The target is 7,8-dihydroneopterin aldolase, a bacterial enzyme of folate synthesis. The site considered here spans several strands and the loops and helices beside them, and the binder is a 64-residue helical miniprotein.

Target sequence: MDRIVLKDMAFFARHGVLAEERERGGVFFVDVELECDLHPAGHSDDLADTVDYREVYRRVEAVLTGPPKQLLEALAEDVAHSLLRLAGVEAVRVEVRKPHADVGGPVAYAAVQVERRRTARVGPSAV

Starting binder sequence: SVEEIERLIAQQERILARVERRIAELEANAESENNRIALPKYRKIRRHVRKVLREARKRLARAQ

Folding the sequences together gives this model.
Amino acid sequence: MDRIVLKDMAFFARHGVLAEERERGGVFFVDVELECDLHPAGHSDDLADTVDYREVYRRVEAVLTGPPKQLLEALAEDVAHSLLRLAGVEAVRVEVRKPHADVGGPVAYAAVQVERRRTARVGPSAV
Amino acid sequence: SVEEIERLIAQQERILARVERRIAELEANAESENNRIALPKYRKIRRHVRKVLREARKRLARAQ
Repeated sequence: MDRIVLKDMAFFARHGVLAEERERGGVFFVDVELECDLHPAGHSDDLADTVDYREVYRRVEAVLTGPPKQLLEALAEDVAHSLLRLAGVEAVRVEVRKPHADVGGPVAYAAVQVERRRTARVGPSAV
Repeated sequence: SVEEIERLIAQQERILARVERRIAELEANAESENNRIALPKYRKIRRHVRKVLREARKRLARAQ
């Protein structure tokens, strides 16, 4: 399946479980992968025939810089939900990385990865 | 604790280095419209990280 990929988007935001963590804030990094058919745009060379990278970025930004969340899981879920509403997107993989996570020892980051798919219609008329 | 503050500082220094590298990449190709839009966002992130580092270093100095 064809994919659109935006990697390593960075946002300063105040997500976290602890109040001191939210007050301090931190940088979050996001990767997204969108499953969609790229064949039409590959033939037409027309932006209208693909998913616009700028719209993808804006939707991710709106979640990451929007209302604070406690959990990375909630952030990733909201990003996936927003991106699945884009026309032509069949599935989304989202990774949210928190390099400032305090897990009691040295780590490069803590992260959550989710994959969400547009629900296919199921019924006796399916071929 | 001093160890917790030191870990925070180390984390923020790594983040700052990564953000600085990204800024340098964007500046090297500043003619791109996407890079013109991205560059102020990354510079704002750098400003925030620098502020977190300053506060953490002050906490470390007080804890010693």

All structures and binding outcomes here are computed predictions, with no laboratory measurement behind them. Each step makes mutations in the current lead, meaning the best binder so far, and is judged against it.

## Step 1: L8Y and I45G

Problem: What happens when the starting binder receives L8Y in helix 1 and I45G in helix 2?

Solution: The pair is predicted to be severely damaging and is dropped. Originally, binder L8 lies against target R24, and binder I45 covers target A10 and V27; the mutant cannot be placed reliably. Glycine removes a hydrophobic side chain and tends to loosen helices, while tyrosine adds bulk, so either could contribute.

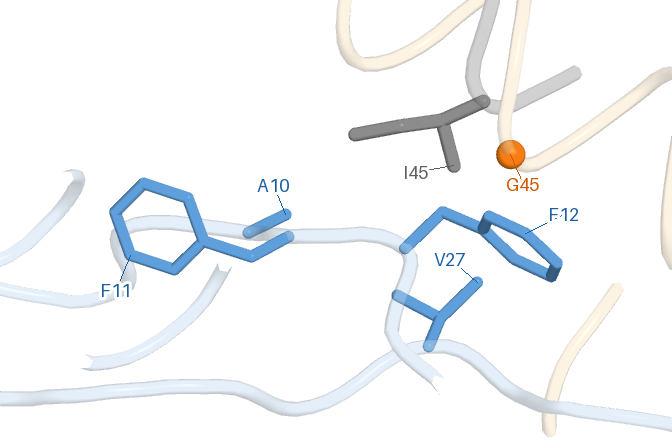
I45G beside target A10, F11, F12 and V27, with the old side chain gray, the new one orange and target residues blue. Throughout, dashed lines are the polar contacts of just the one model drawn; a bond that most other predictions lack is treated as absent in the text.

## Step 2: R7V and R18A

Problem: How does the binder fare with R7V and R18A, both in helix 1?

Solution: This combination is predicted to be damaging, so both arginines stay. Binder R7 forms a salt bridge with target D102, while binder R18 pairs with target D8 and rests on F29. Neither replacement keeps a steady contact. Those losses apparently outweigh any relief of repulsion between binder R18 and target R97, or binder E4 and target D102.

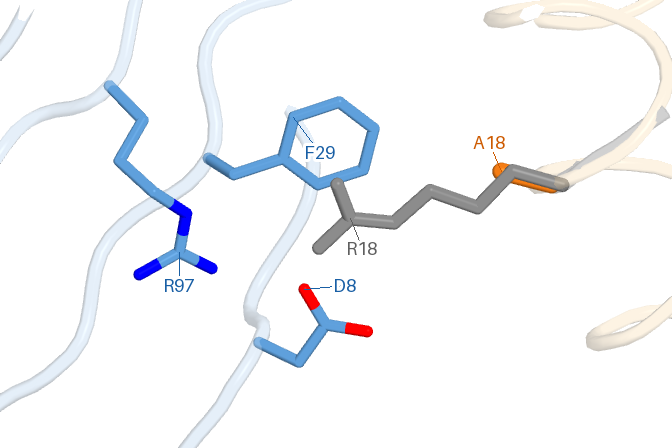
R18A with target D8, F29 and R97.

## Step 3: I45A

Problem: What does I45A, in helix 2, do on its own?

Solution: It is predicted to be severely damaging, and isoleucine is retained. Binder I45 contacts target A10 and V27, whereas the alanine variant has no dependable binding arrangement. Since alanine suits helices well, the likely cause is lost hydrophobic coverage of the target's strands.

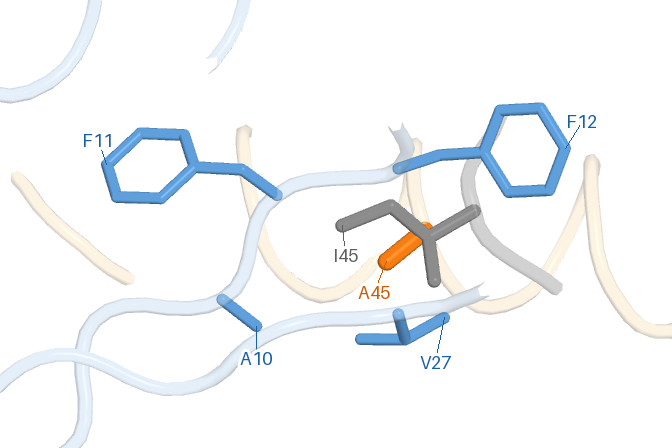
I45A near target A10, F11, F12 and V27.

## Step 4: Q11F

Problem: What follows when Q11F puts an aromatic ring in helix 1?

Solution: The mutation is predicted to be damaging and is set aside. Binder Q11 leans on target H100 and hydrogen bonds to the backbone of target A101. With phenylalanine, the binder's placement becomes uncertain. A rigid ring may be too bulky beside this target loop.

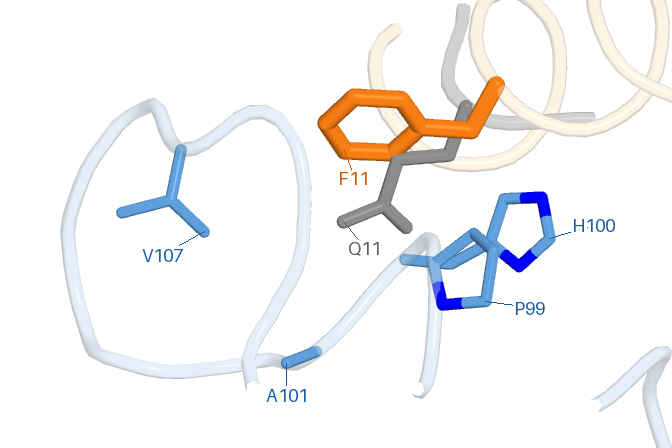
Q11F with target P99, H100, A101 and V107.

## Step 5: R7H and R18Y

Problem: How do R7H and R18Y in helix 1 compare with the original arginines?

Solution: Together they are predicted to be damaging, leaving the current lead unchanged. Binder H7 meets target P106 and binder Y18 keeps contact with target F29, but the salt bridges to target D102 and D8 vanish. Binder Q11 also leaves target H100 and gains hydrogen bonds to the backbone of target V107 and A108. The new contacts seem a poor exchange for the charge pairs.

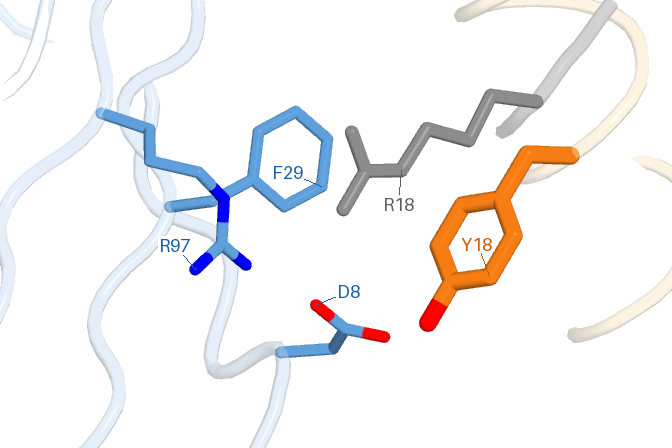
R18Y beside target D8, F29 and R97.

## Step 6: I15M and K41I

Problem: What is the effect of I15M in helix 1 with K41I in helix 2?

Solution: The result is predicted to be highly damaging, and neither is kept. Binder I15 sits against target V27 and P99; binder K41 lies along target Y57 and forms a salt bridge with target E61. The mutant finds no convincing position. Lost charge pairing or a poorly fitting methionine could each be responsible.

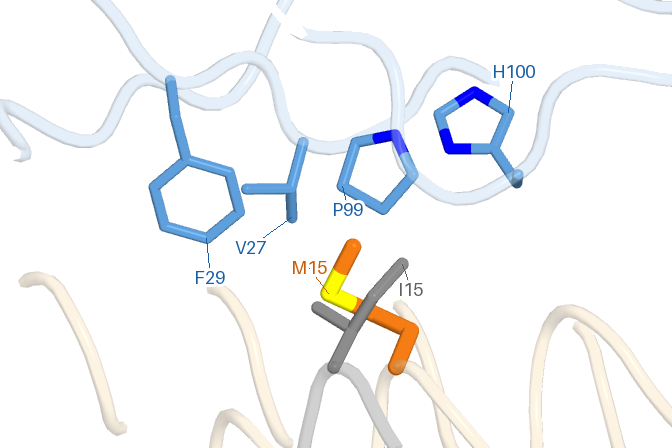
I15M among target V27, F29, P99 and H100.

## Step 7: E4S and Q11A

Problem: What comes of shortening side chains in helix 1 through E4S and Q11A?

Solution: The pair is predicted to be advantageous and gives the new current lead. Binder E4 holds a negative charge near target D102, whereas serine hydrogen bonds to that aspartate. Binder A11 gives up glutamine's bond to the target A101 backbone and only grazes target P99 and H100. Turning repulsion into a hydrogen bond plausibly helps, although neither mutation is tested alone.

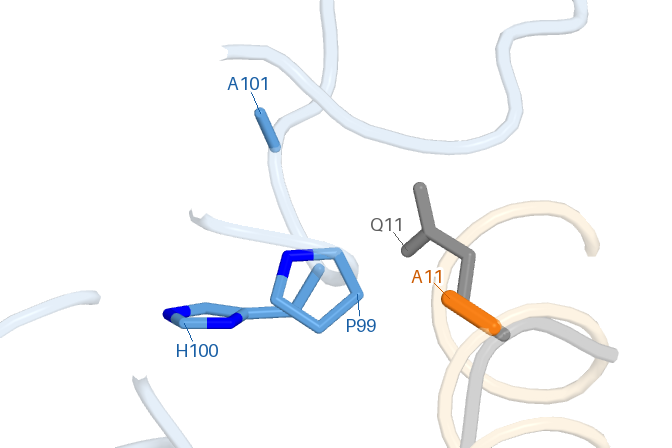
Q11A with target P99, H100 and A101.

## Step 8: I15E and R59W

Problem: How does the current lead respond to I15E in helix 1 and R59W in helix 2?

Solution: These mutations are predicted to be severely damaging and are discarded. Beforehand, binder I15 contacts target V27 and P99, and binder R59 pairs with target E20, despite the nearby positive charge of target R24. Afterwards, no trustworthy arrangement emerges. Burying glutamate against a nonpolar patch is probably costly, and losing the salt bridge may add to that.

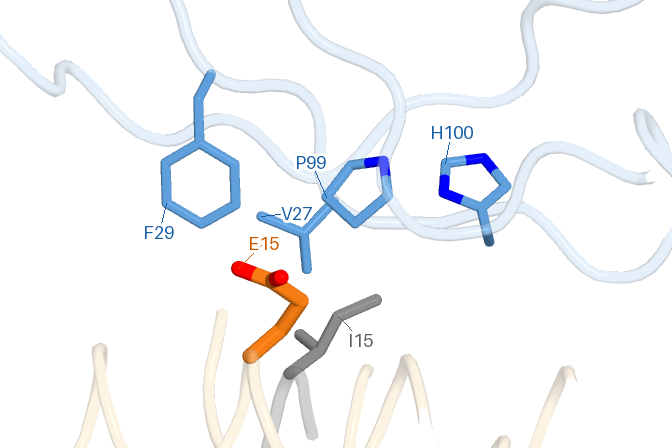
I15E near target V27, F29, P99 and H100.

## Step 9: R18K and V52L

Problem: What do R18K in helix 1 and V52L in helix 2 do together?

Solution: They are predicted to be advantageous, and both enter the current lead. Like arginine, binder K18 pairs with target D8, touches target F29 and sits near the similarly charged target R97. Binder V52 contacts target F12 and R24, while leucine here clearly engages only R24. Charge and hydrophobic character are preserved, but the contacts do not explain the gain.

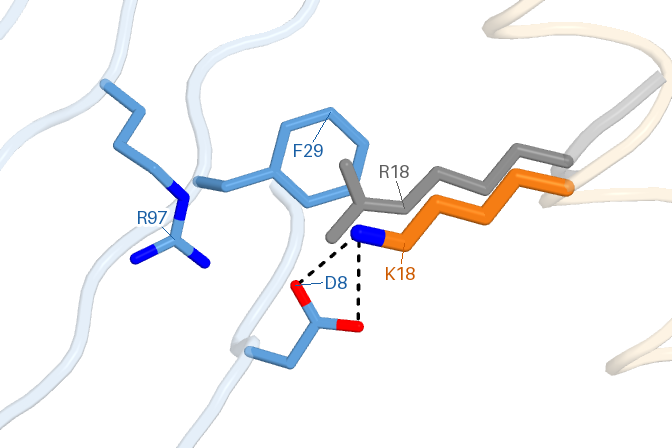
R18K with target D8, F29 and R97.

## Step 10: A11M and L52W

Problem: What results from enlarging side chains with A11M in helix 1 and L52W in helix 2?

Solution: The change is predicted to be highly damaging and is not adopted. Binder M11 merely brushes target P99 and V107, much as alanine brushes P99 and H100. Binder W52 keeps leucine's contact with target R24, but binder L8 loses its own. The large ring may disturb the fit around that arginine, though methionine could share the blame.

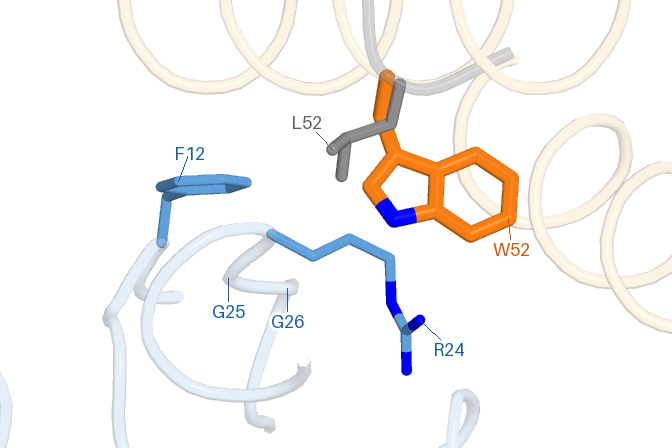
L52W beside target F12, R24, G25 and G26.

## Step 11: Q12S and I15L

Problem: How do Q12S and I15L, a turn apart in helix 1, affect the design?

Solution: The pair is predicted to be damaging, so the current lead stands. Binder S12 hydrogen bonds to target H100, which glutamine only skims. Binder L15 keeps target V27 but exchanges P99 for F29 and H100, and binder L8 also reaches target H100. These added contacts do not account for the decline; losing P99 is one possible cause.

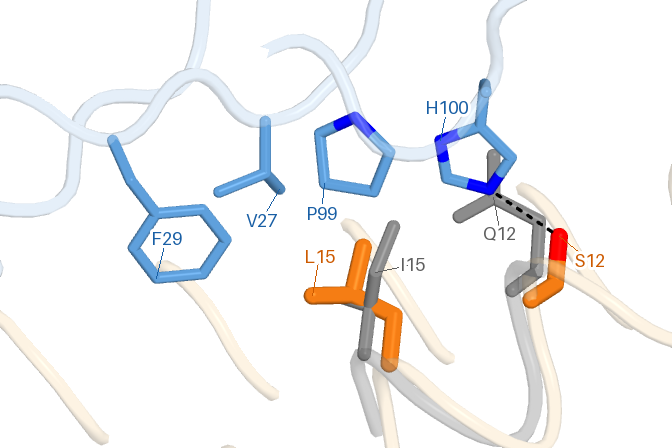
I15L and Q12S with target V27, F29, P99 and H100.

## Step 12: I15V

Problem: What happens when I15V trims one carbon from a helix 1 side chain?

Solution: This mutation is predicted to be advantageous and is carried forward. Binder V15 retains isoleucine's contacts with target V27 and P99 and adds F29, while binder R14 gains a hydrogen bond to the target V107 backbone. The smaller branched side chain may let the helix settle more snugly against the site.

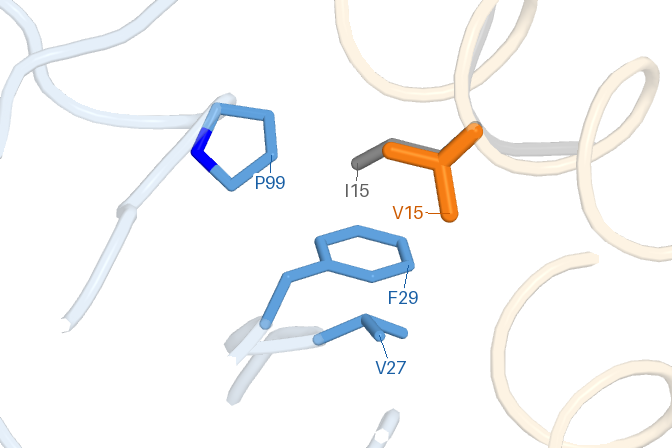
I15V among target V27, F29 and P99.

## Step 13: Q12M and I45P

Problem: What is the outcome of Q12M in helix 1 plus I45P in helix 2?

Solution: It is predicted to be severely damaging, and both mutations are dropped. In the current lead, binder Q12 lightly touches target H100 and binder I45 covers target A10 and V27. The variant's docking is uncertain. Proline is the likelier culprit, since it disrupts helices and replaces a residue already shown to be sensitive, but methionine's role is not isolated.

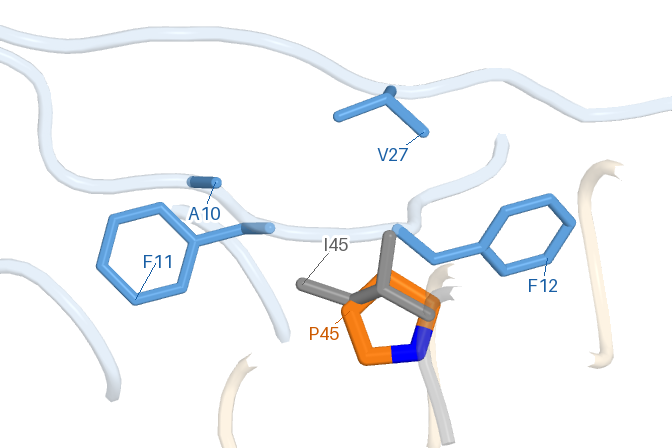
The I45P variant laid onto the earlier design's pose, with target A10, F11, F12 and V27.

## Step 14: R22N and L52Y

Problem: How does the binder fare with R22N in helix 1 and L52Y in helix 2?

Solution: This pairing is predicted to be highly damaging and is left behind. Binder position 22 makes no lasting contact with either side chain. Binder L52 now touches target F12 as well as R24; tyrosine keeps only R24, and binder L8 loses that arginine. The resemblance to step 10 suggests that large aromatics fit poorly here, although both cases include another mutation.

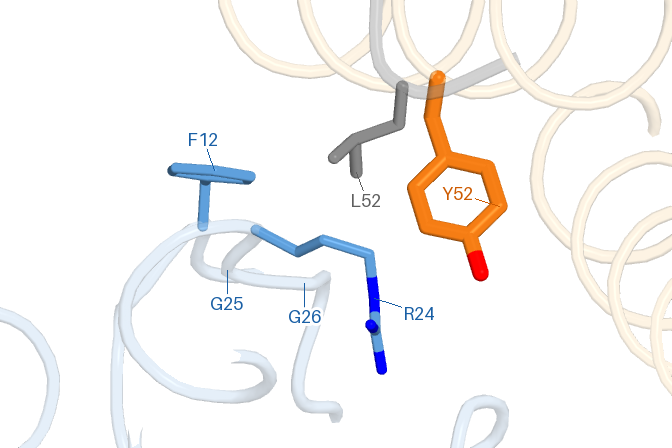
L52Y near target F12, R24, G25 and G26.

## Step 15: Q12H and L52S

Problem: What follows from Q12H in helix 1 together with L52S in helix 2?

Solution: The mutations are predicted to be damaging, and neither is retained. Binder H12 stays peripheral, brushing target G25 and G26 in addition to H100. Binder S52 scarcely reaches target F12 and R24, against which leucine rests. Serine is probably too small and polar to cover the ring and the arginine's hydrocarbon stem, though histidine may also matter.

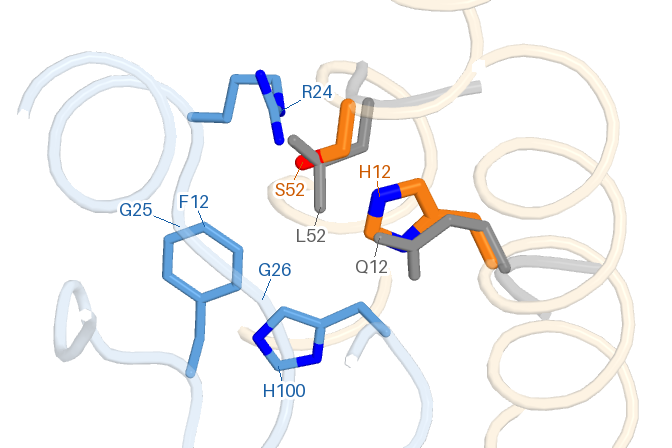
L52S and Q12H with target F12, R24, G25, G26 and H100.

## Step 16: E3A

Problem: What does E3A do near the beginning of helix 1?

Solution: It is predicted to be tolerated, with essentially no change, so the current lead keeps its glutamate. Neither side chain contacts the target consistently, which probably explains the neutral result.

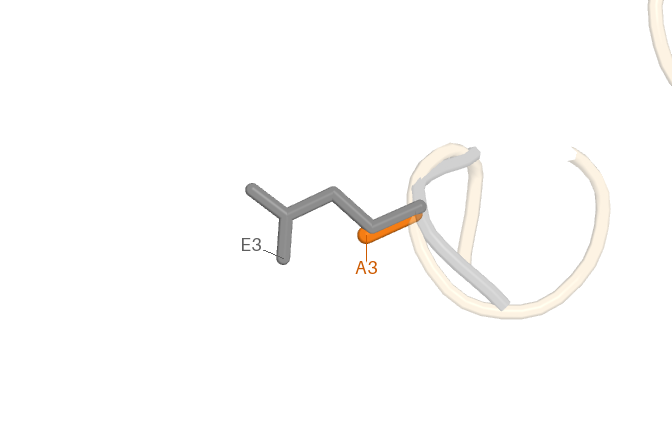
E3A, with no target residue close enough to be drawn.

## The resulting design

The overall best design comes from step 12 and carries E4S, Q11A, I15V, R18K and V52L. It is predicted to be far better than the starting binder, and its interface is modelled with confidence.

Final binder sequence: SVESIERLIAAQERVLAKVERRIAELEANAESENNRIALPKYRKIRRHVRKLLREARKRLARAQ

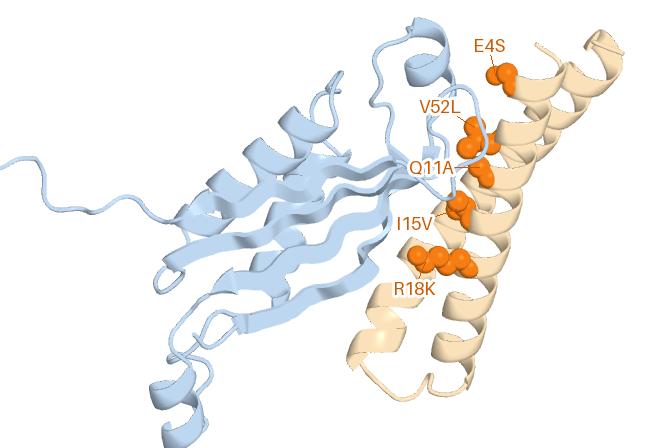
The whole final complex, with the target pale blue, the binder pale orange and side chains that differ from the start as orange spheres.

## What this target wants

The predictions favor closely sized aliphatic side chains at the heart of the interface: binder I45 on target A10 and V27, binder V15 on target V27, F29 and P99, and binder L52 on target F12 and R24. Single mutations support the choices at 45 and 15, while the evidence at 52 comes from pairs. Binder L8 on target R24 and binder H48 on target F12 extend this surface, though H48 is never varied.

Around that center, the predictions favor positive binder residues at 7, 18 and 41, facing target D102, D8 and E61 respectively. They also favor a small hydrogen-bonding residue at binder position 4 combined with alanine at 11. Binder R14 adds a hydrogen bond to the target backbone.

In the binder, they argue against shrinking I45 or placing phenylalanine at 11. With less certainty, because the mutations come in pairs, they also disfavor removing those positive charges, proline at 45, glutamate, methionine or leucine at 15, and either a large aromatic or serine at 52.